# Reading a nanobody interface on bacterial MoaE

Target, the molybdenum cofactor biosynthesis protein MoaE: MFSLSSTAIDREALRARVISPAAGGFVSFEGWVRENNEGKEVSALEYEAYAELAVAEGKKIVAEAERFGIIEAECVHRTGALAIGDLAVMVVVSSAHRKAAFEACEYIINEIKSRVPIWKRETYTDGETTWVNCSHQHATGTKS

Starting nanobody (VHH): EVQLVESGGGLVQAGGSLRLSCVASGIDISNDRLAWYRQPPGNERDWVATILIGEIRYADSVKGRFTVSRDNAKNTLYLQMNSLEPEDTATYYCWDFDRPIWGQGTLVTVSS

Predicted structure:
Amino acid sequence: MFSLSSTAIDREALRARVISPAAGGFVSFEGWVRENNEGKEVSALEYEAYAELAVAEGKKIVAEAERFGIIEAECVHRTGALAIGDLAVMVVVSSAHRKAAFEACEYIINEIKSRVPIWKRETYTDGETTWVNCSHQHATGTKS
Amino acid sequence: EVQLVESGGGLVQAGGSLRLSCVASGIDISNDRLAWYRQPPGNERDWVATILIGEIRYADSVKGRFTVSRDNAKNTLYLQMNSLEPEDTATYYCWDFDRPIWGQGTLVTVSS
Repeated sequence: MFSLSSTAIDREALRARVISPAAGGFVSFEGWVRENNEGKEVSALEYEAYAELAVAEGKKIVAEAERFGIIEAECVHRTGALAIGDLAVMVVVSSAHRKAAFEACEYIINEIKSRVPIWKRETYTDGETTWVNCSHQHATGTKS
Repeated sequence: EVQLVESGGGLVQAGGSLRLSCVASGIDISNDRLAWYRQPPGNERDWVATILIGEIRYADSVKGRFTVSRDNAKNTLYLQMNSLEPEDTATYYCWDFDRPIWGQGTLVTVSS
């Protein structure tokens, strides 16, 4: 299952959804909102998505991860306003043995970043707003 | 004004080839994470491929048949489509993850 949430992700509730008597391993990934270090302080951060497309692609990605021989996997991504340190995305995976859980968890988060139309908007303390490329900071970082 | 404009669509016989273009204006896309999506008639939009520096990812349904490339001098993203099948019939869109904008789309029709 993949979903978007406009409210805080409940870590314990999400972890509980993949518990199984057949599971010998559990792996999770948590993506957190980081402090901006480009000489500006962030006053607000917002995740936006094309919700129907994001959910459709996210569900495909989680289903594809079954090829690793896992028991259950789920992913929730935040939308809306977040603060530094907030949980932006969580992946949970259970499997009989640890290797499948690690591989599926990495697959899910990597595919989400490559395929799912979710983006981050930062507002700085001086009122400026930029779109943030989490994977690129080099030649295009001057556009803010 | 920032725009992405797709072109190169058309009618083609099964087994044929087309090359789609997505030309960017108002921005330099040479280091952006870019993607192709497609929307088959009456269906939801599906991911096709993503390109970024040093990495290209393809949907399983198009691997080996489609190739993505980028021409920085022309500020253009390409999708080379070979061995086209009727199931490839769709409107194709380019997308820039770093500037959340869509193009208008270009229609590809593959006849059997």

Everything said here about structures and binding outcomes was computed rather than measured. Residues are numbered sequentially along each chain, without an antibody numbering scheme.

The site had two adjoining parts. Around one target helix, nanobody framework residues Tyr37, Arg45 and Trp102 gathered on Leu53, while binder Trp47 met target Glu57 and binder Asp46 formed a salt bridge with target Lys60. Next door, the binder's CDR2 and CDR3 loops followed the target from Glu111 to Trp119, where a helix ran through a loop into a strand.

Each candidate was made from, and compared with, the best design at that point, called the parent sequence.

## The CDR loops along target Glu111 to Trp119

Pro100Tyr, in CDR3, scored far below the parent sequence. The proline had rested against target Trp119, and with tyrosine the nanobody could not be placed reliably. Proline offers a compact nonpolar ring and restrains the backbone, so the replacement may have cost both fit and loop shape.

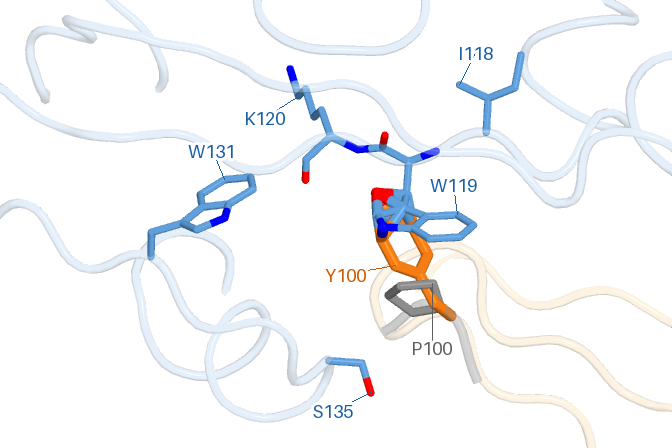
Pro100Tyr near target Trp119 and Trp131, with the old side chain in gray, the new one in orange and target residues in blue. Dashes in these pictures mark polar contacts in a single prediction; the text follows the consensus of the predictions, so the two can differ.

With Arg57Ile/Trp95Phe/Pro100Ile, predicted affinity fell sharply. Arg57 in CDR2 had formed a salt bridge with target Glu111, which isoleucine cannot do, and binder Trp95 and Pro100 had both leaned on target Trp119. No dependable complex emerged, and this candidate alone could not show which replacement was responsible.

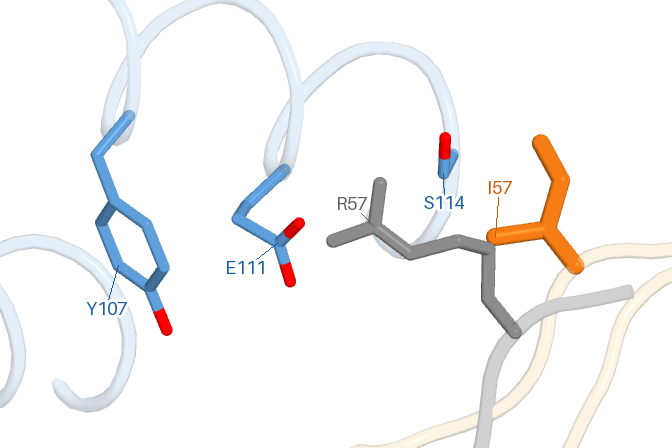
Arg57Ile beside target Tyr107, Glu111 and Ser114.

Asn31Asp/Arg33Asn/Phe97Tyr was predicted to be very harmful. In CDR1, Asn31 had lacked a steady partner and Arg33 had only grazed target Lys113, whereas Phe97 in CDR3 had lain along target Ser114 to Pro117. The new binding geometry was uncertain. A more negative CDR1, an added hydroxyl in a snug spot, or both could have been at fault.

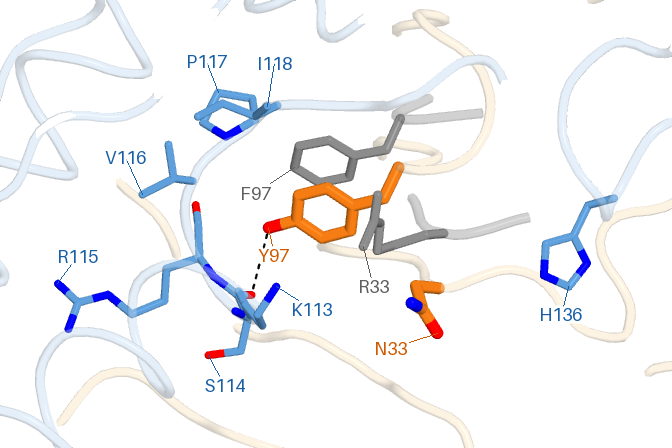
Phe97Tyr and Arg33Asn with target Lys113 through Ile118.

Arg33Leu on its own reduced predicted binding. The arginine's glancing contact with target Lys113 hardly explained this, and the leucine's contacts could not be established. Possibly this edge of the interface preferred a long, positively charged side chain to a branched, greasy one.

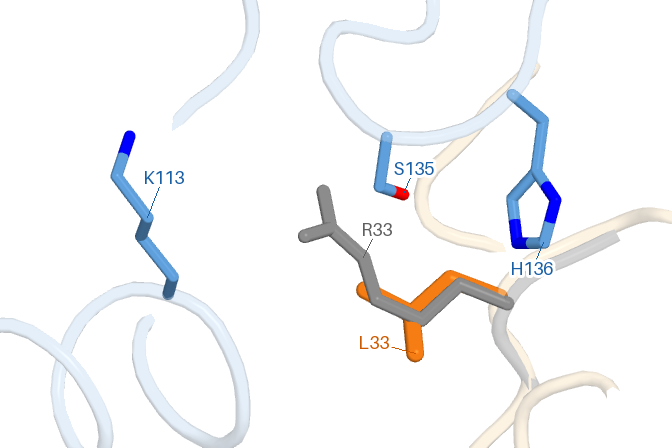
Arg33Leu near target Lys113, Ser135 and His136.

Phe97Glu sent predicted affinity steeply down. The phenyl ring had covered target Ser114, Arg115, Val116 and Pro117, and without it no convincing arrangement was found. Glutamate probably gave up that broad packing while bringing a charge that is costly to pull out of water.

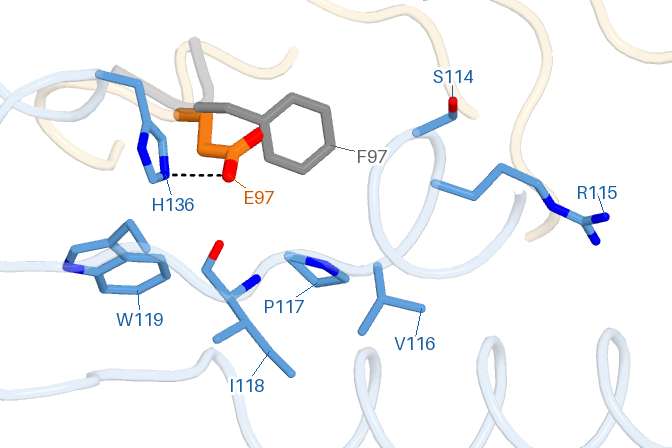
Phe97Glu against target Ser114 through Trp119.

The candidate carrying Arg57Gly/Asp98Asn/Pro100Val scored far below the parent sequence. It removed the arginine that had paired with target Glu111 and the proline that had met target Trp119, while binder Asp98 had held no consistent contact. The resulting model was too uncertain to read, and the three effects could not be separated.

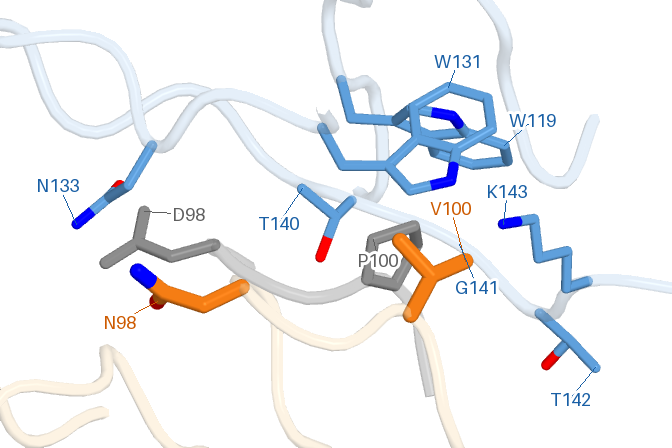
Pro100Val and Asp98Asn near target Trp119, Trp131 and Asn133.

After Asp98Trp, in CDR3, predicted binding was greatly reduced. Contacts offered no explanation, since the aspartate had no regular target partner and the candidate had no trustworthy placement. The bulky indole may have crowded the interface or distorted the loop next to binder Phe97.

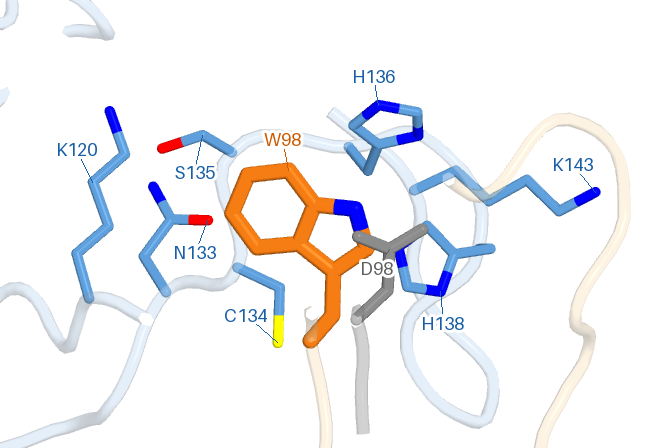
Asp98Trp with target Lys120 and Asn133 through His136.

## Binder Thr50 and the first half of CDR3

Thr50Asn, in CDR2, was predicted to be strongly harmful. Threonine had both nestled against target Ser114 and hydrogen bonded to its backbone, and the altered complex was poorly defined. Asparagine can also hydrogen bond, which suggested that threonine's short, branched shape and the position of its hydroxyl mattered more than polarity alone.

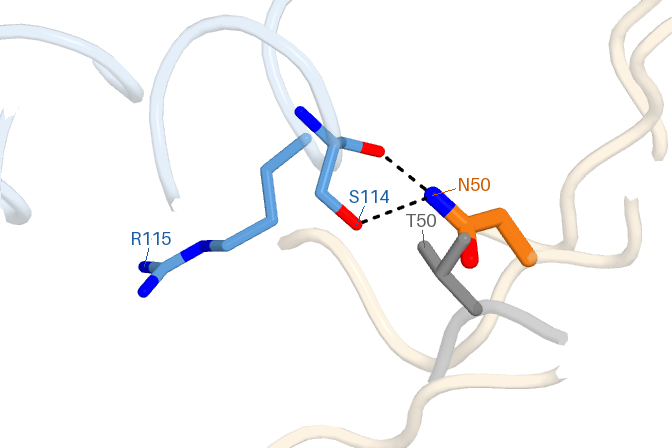
Thr50Asn next to target Ser114 and Arg115.

Trp95Phe alone left predicted binding about unchanged and was not kept. At the start of CDR3, tryptophan had touched target Pro117 and Trp119. Phenylalanine retained Pro117 and traded Trp119 for target Tyr50, while binder Thr50 lost its packing against target Ser114. Either aromatic ring seemed adequate, which pointed suspicion in Arg57Ile/Trp95Phe/Pro100Ile toward the isoleucines or the combination.

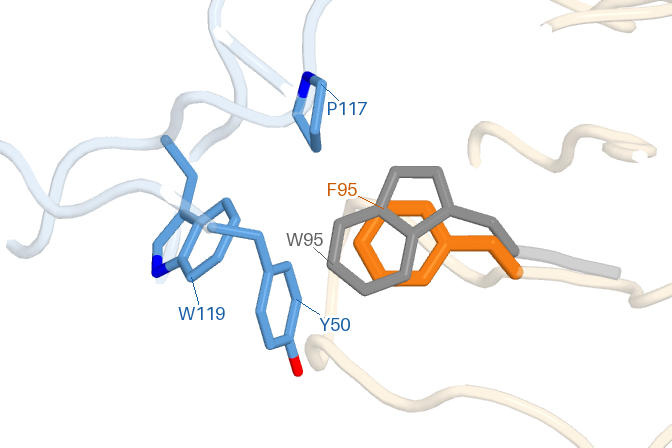
Trp95Phe among target Tyr50, Pro117 and Trp119.

With Asp98Arg, predicted affinity fell a long way. There was no steady aspartate contact to lose, and no reliable geometry for the arginine. Charge reversal might have contributed, but neutral tryptophan had also fared badly, making limited room for a large side chain the simpler inference.

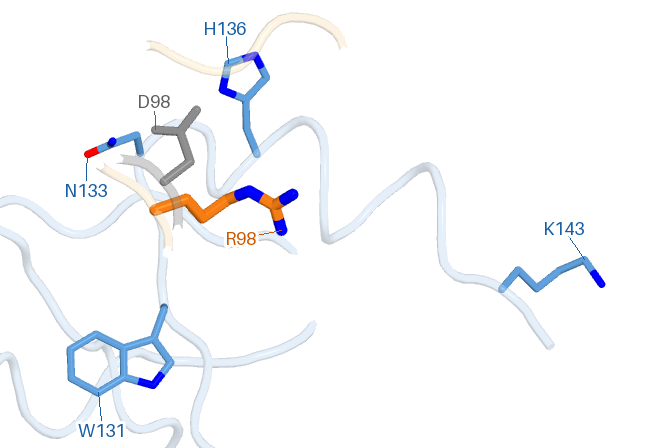
Asp98Arg near target Trp131, Asn133, His136 and Lys143.

## CDR2 and CDR1 beside target Lys113 and Ser114

Leu52Gln scored above the parent sequence and took its place. This CDR2 leucine had made no lasting target contact, and glutamine only brushed target Ser114 and Ser135. An amide may have suited that polar rim better than a hydrocarbon, although such light contacts did not fully explain the gain.

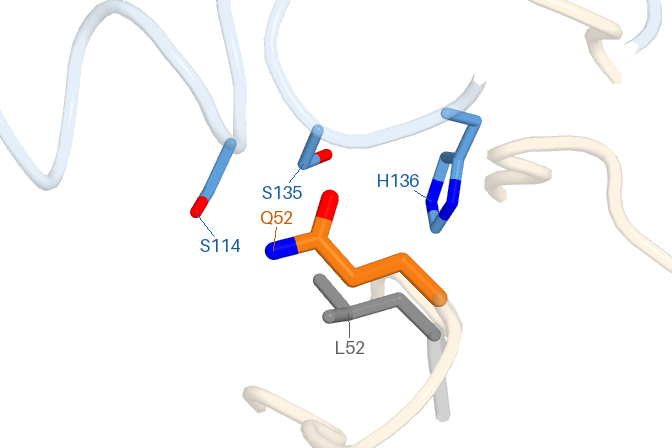
Leu52Gln beside target Ser114, Ser135 and His136.

Arg33Lys was predicted to be harmless but brought no clear gain, so arginine stayed. In the parent sequence, now carrying Gln52, binder Arg33 hydrogen bonded to the backbone of target Lys113, and lysine did the same. Together with the leucine result, this suggested that a long, positively charged hydrogen bond donor suited the position.

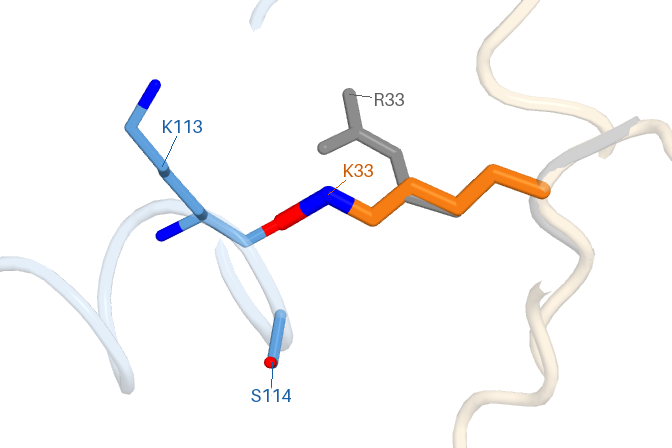
Arg33Lys with target Lys113 and Ser114.

## The loops facing target Trp119, Trp131 and Asn133

Pro100Tyr, tried with Gln52 present, greatly reduced predicted binding. Here the proline had sat against both target Trp119 and Trp131, and tyrosine again left the complex unresolved. The same result in two backgrounds strengthened the inference that a small, rigid ring fitted this aromatic surface.

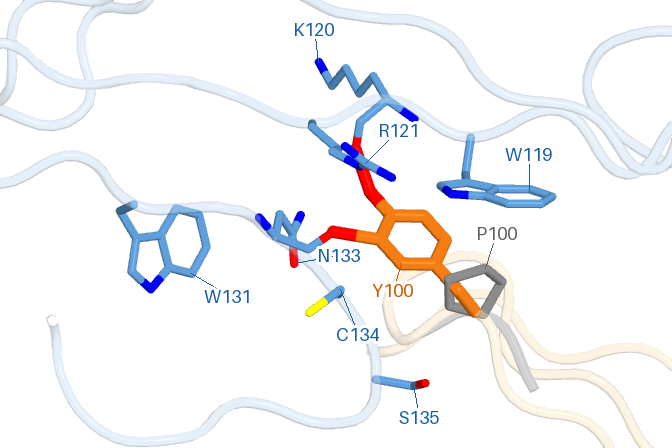
Pro100Tyr near target Trp119, Trp131 and Asn133.

With Asp32Met/Phe97Trp/Asp98Gly, predicted affinity rose, and all three replacements were carried forward. In CDR1, Met32 lay against target Asn133, where aspartate had found no steady partner. In CDR3, Phe97 had been contacting target Arg115, Val116 and Pro117. Trp97 instead pressed on target Ser114 and Trp119 and made hydrogen bonds to the target backbone at Val116 and Ile118. Unlike a phenyl ring, an indole carries an NH donor, which plausibly suited this exposed backbone.

Binder Asp98 had by then been packing against and hydrogen bonding to target Asn133, whereas Gly98 only skimmed that residue and target Trp131. However, the nanobody shifted, and Asn133 gained hydrogen bonds with binder Asp96 and the backbone of binder Arg33. Glycine may have allowed the loop to settle differently, but no single replacement could be given the credit.

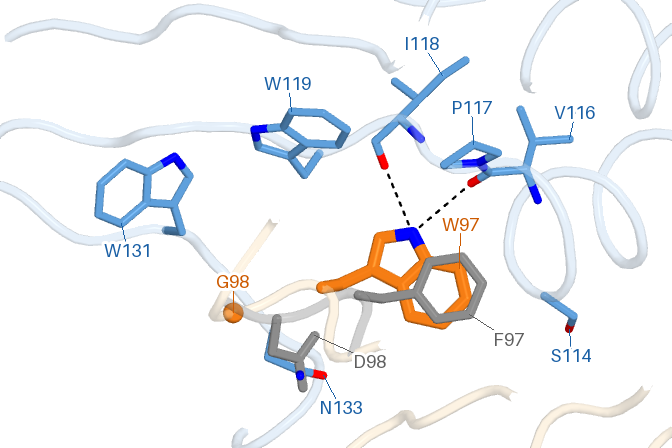
Phe97Trp and Asp98Gly with target Val116, Ile118, Trp119, Trp131 and Asn133.

Arg99His, in CDR3, was predicted to be helpful and was kept. Arginine had made no consistent target contact, while histidine lightly touched target Trp131. A smaller, mostly neutral ring might have sat more comfortably beside that indole, though so faint a contact left the cause open.

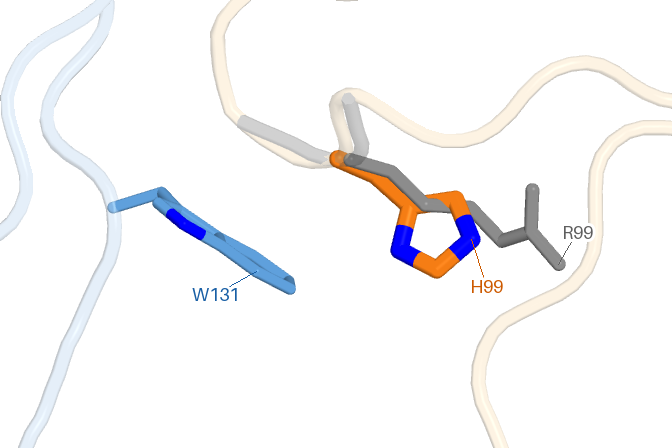
Arg99His beside target Trp131.

## The whole interface

The best design combined Asp32Met/Leu52Gln/Phe97Trp/Asp98Gly/Arg99His. It scored far above the starting nanobody, and its interface was predicted with confidence.

Its sequence: EVQLVESGGGLVQAGGSLRLSCVASGIDISNMRLAWYRQPPGNERDWVATIQIGEIRYADSVKGRFTVSRDNAKNTLYLQMNSLEPEDTATYYCWDWGHPIWGQGTLVTVSS

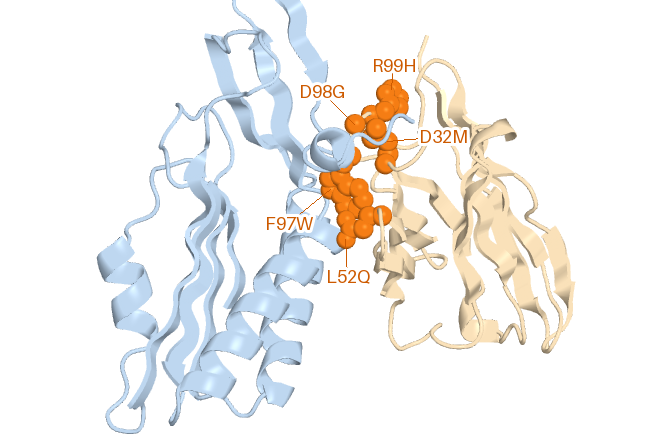
The whole final complex, with MoaE in pale blue, the nanobody in pale orange and side chains that differ from the start as orange spheres.

In this model, binder Tyr37, Arg45, Asp46, Trp47 and Trp102 still held the target helix bearing Leu53, Glu57 and Lys60. At the edges, binder Ile53 reached target Gln137 and binder Ile101 met target Trp131. None of these positions was varied, so their preferences remained untested.

In CDR3, the predictions favored an aromatic residue at 95 against target Pro117, with tryptophan and phenylalanine about equal, and proline at 100 against target Trp119 and Trp131. At 97 they favored a large ring, the best result coming from tryptophan bonded to the target backbone and accompanied by binder Met32 and Gly98. Around this core they favored binder Thr50 on target Ser114, arginine or lysine at 33 for the backbone of target Lys113, and Gln52 and His99 at the binder's rim. Binder Arg57 opposite target Glu111 also looked worth keeping, although it was only replaced alongside other residues.

The predictions argued against glutamate at binder position 97, bulky residues at 98, tyrosine at 100, asparagine at 50 and leucine at 33. Overall, they favored well-fitted rings on the target's proline and tryptophans, with hydrogen bond donors placed to meet its exposed backbone from Lys113 to Ile118.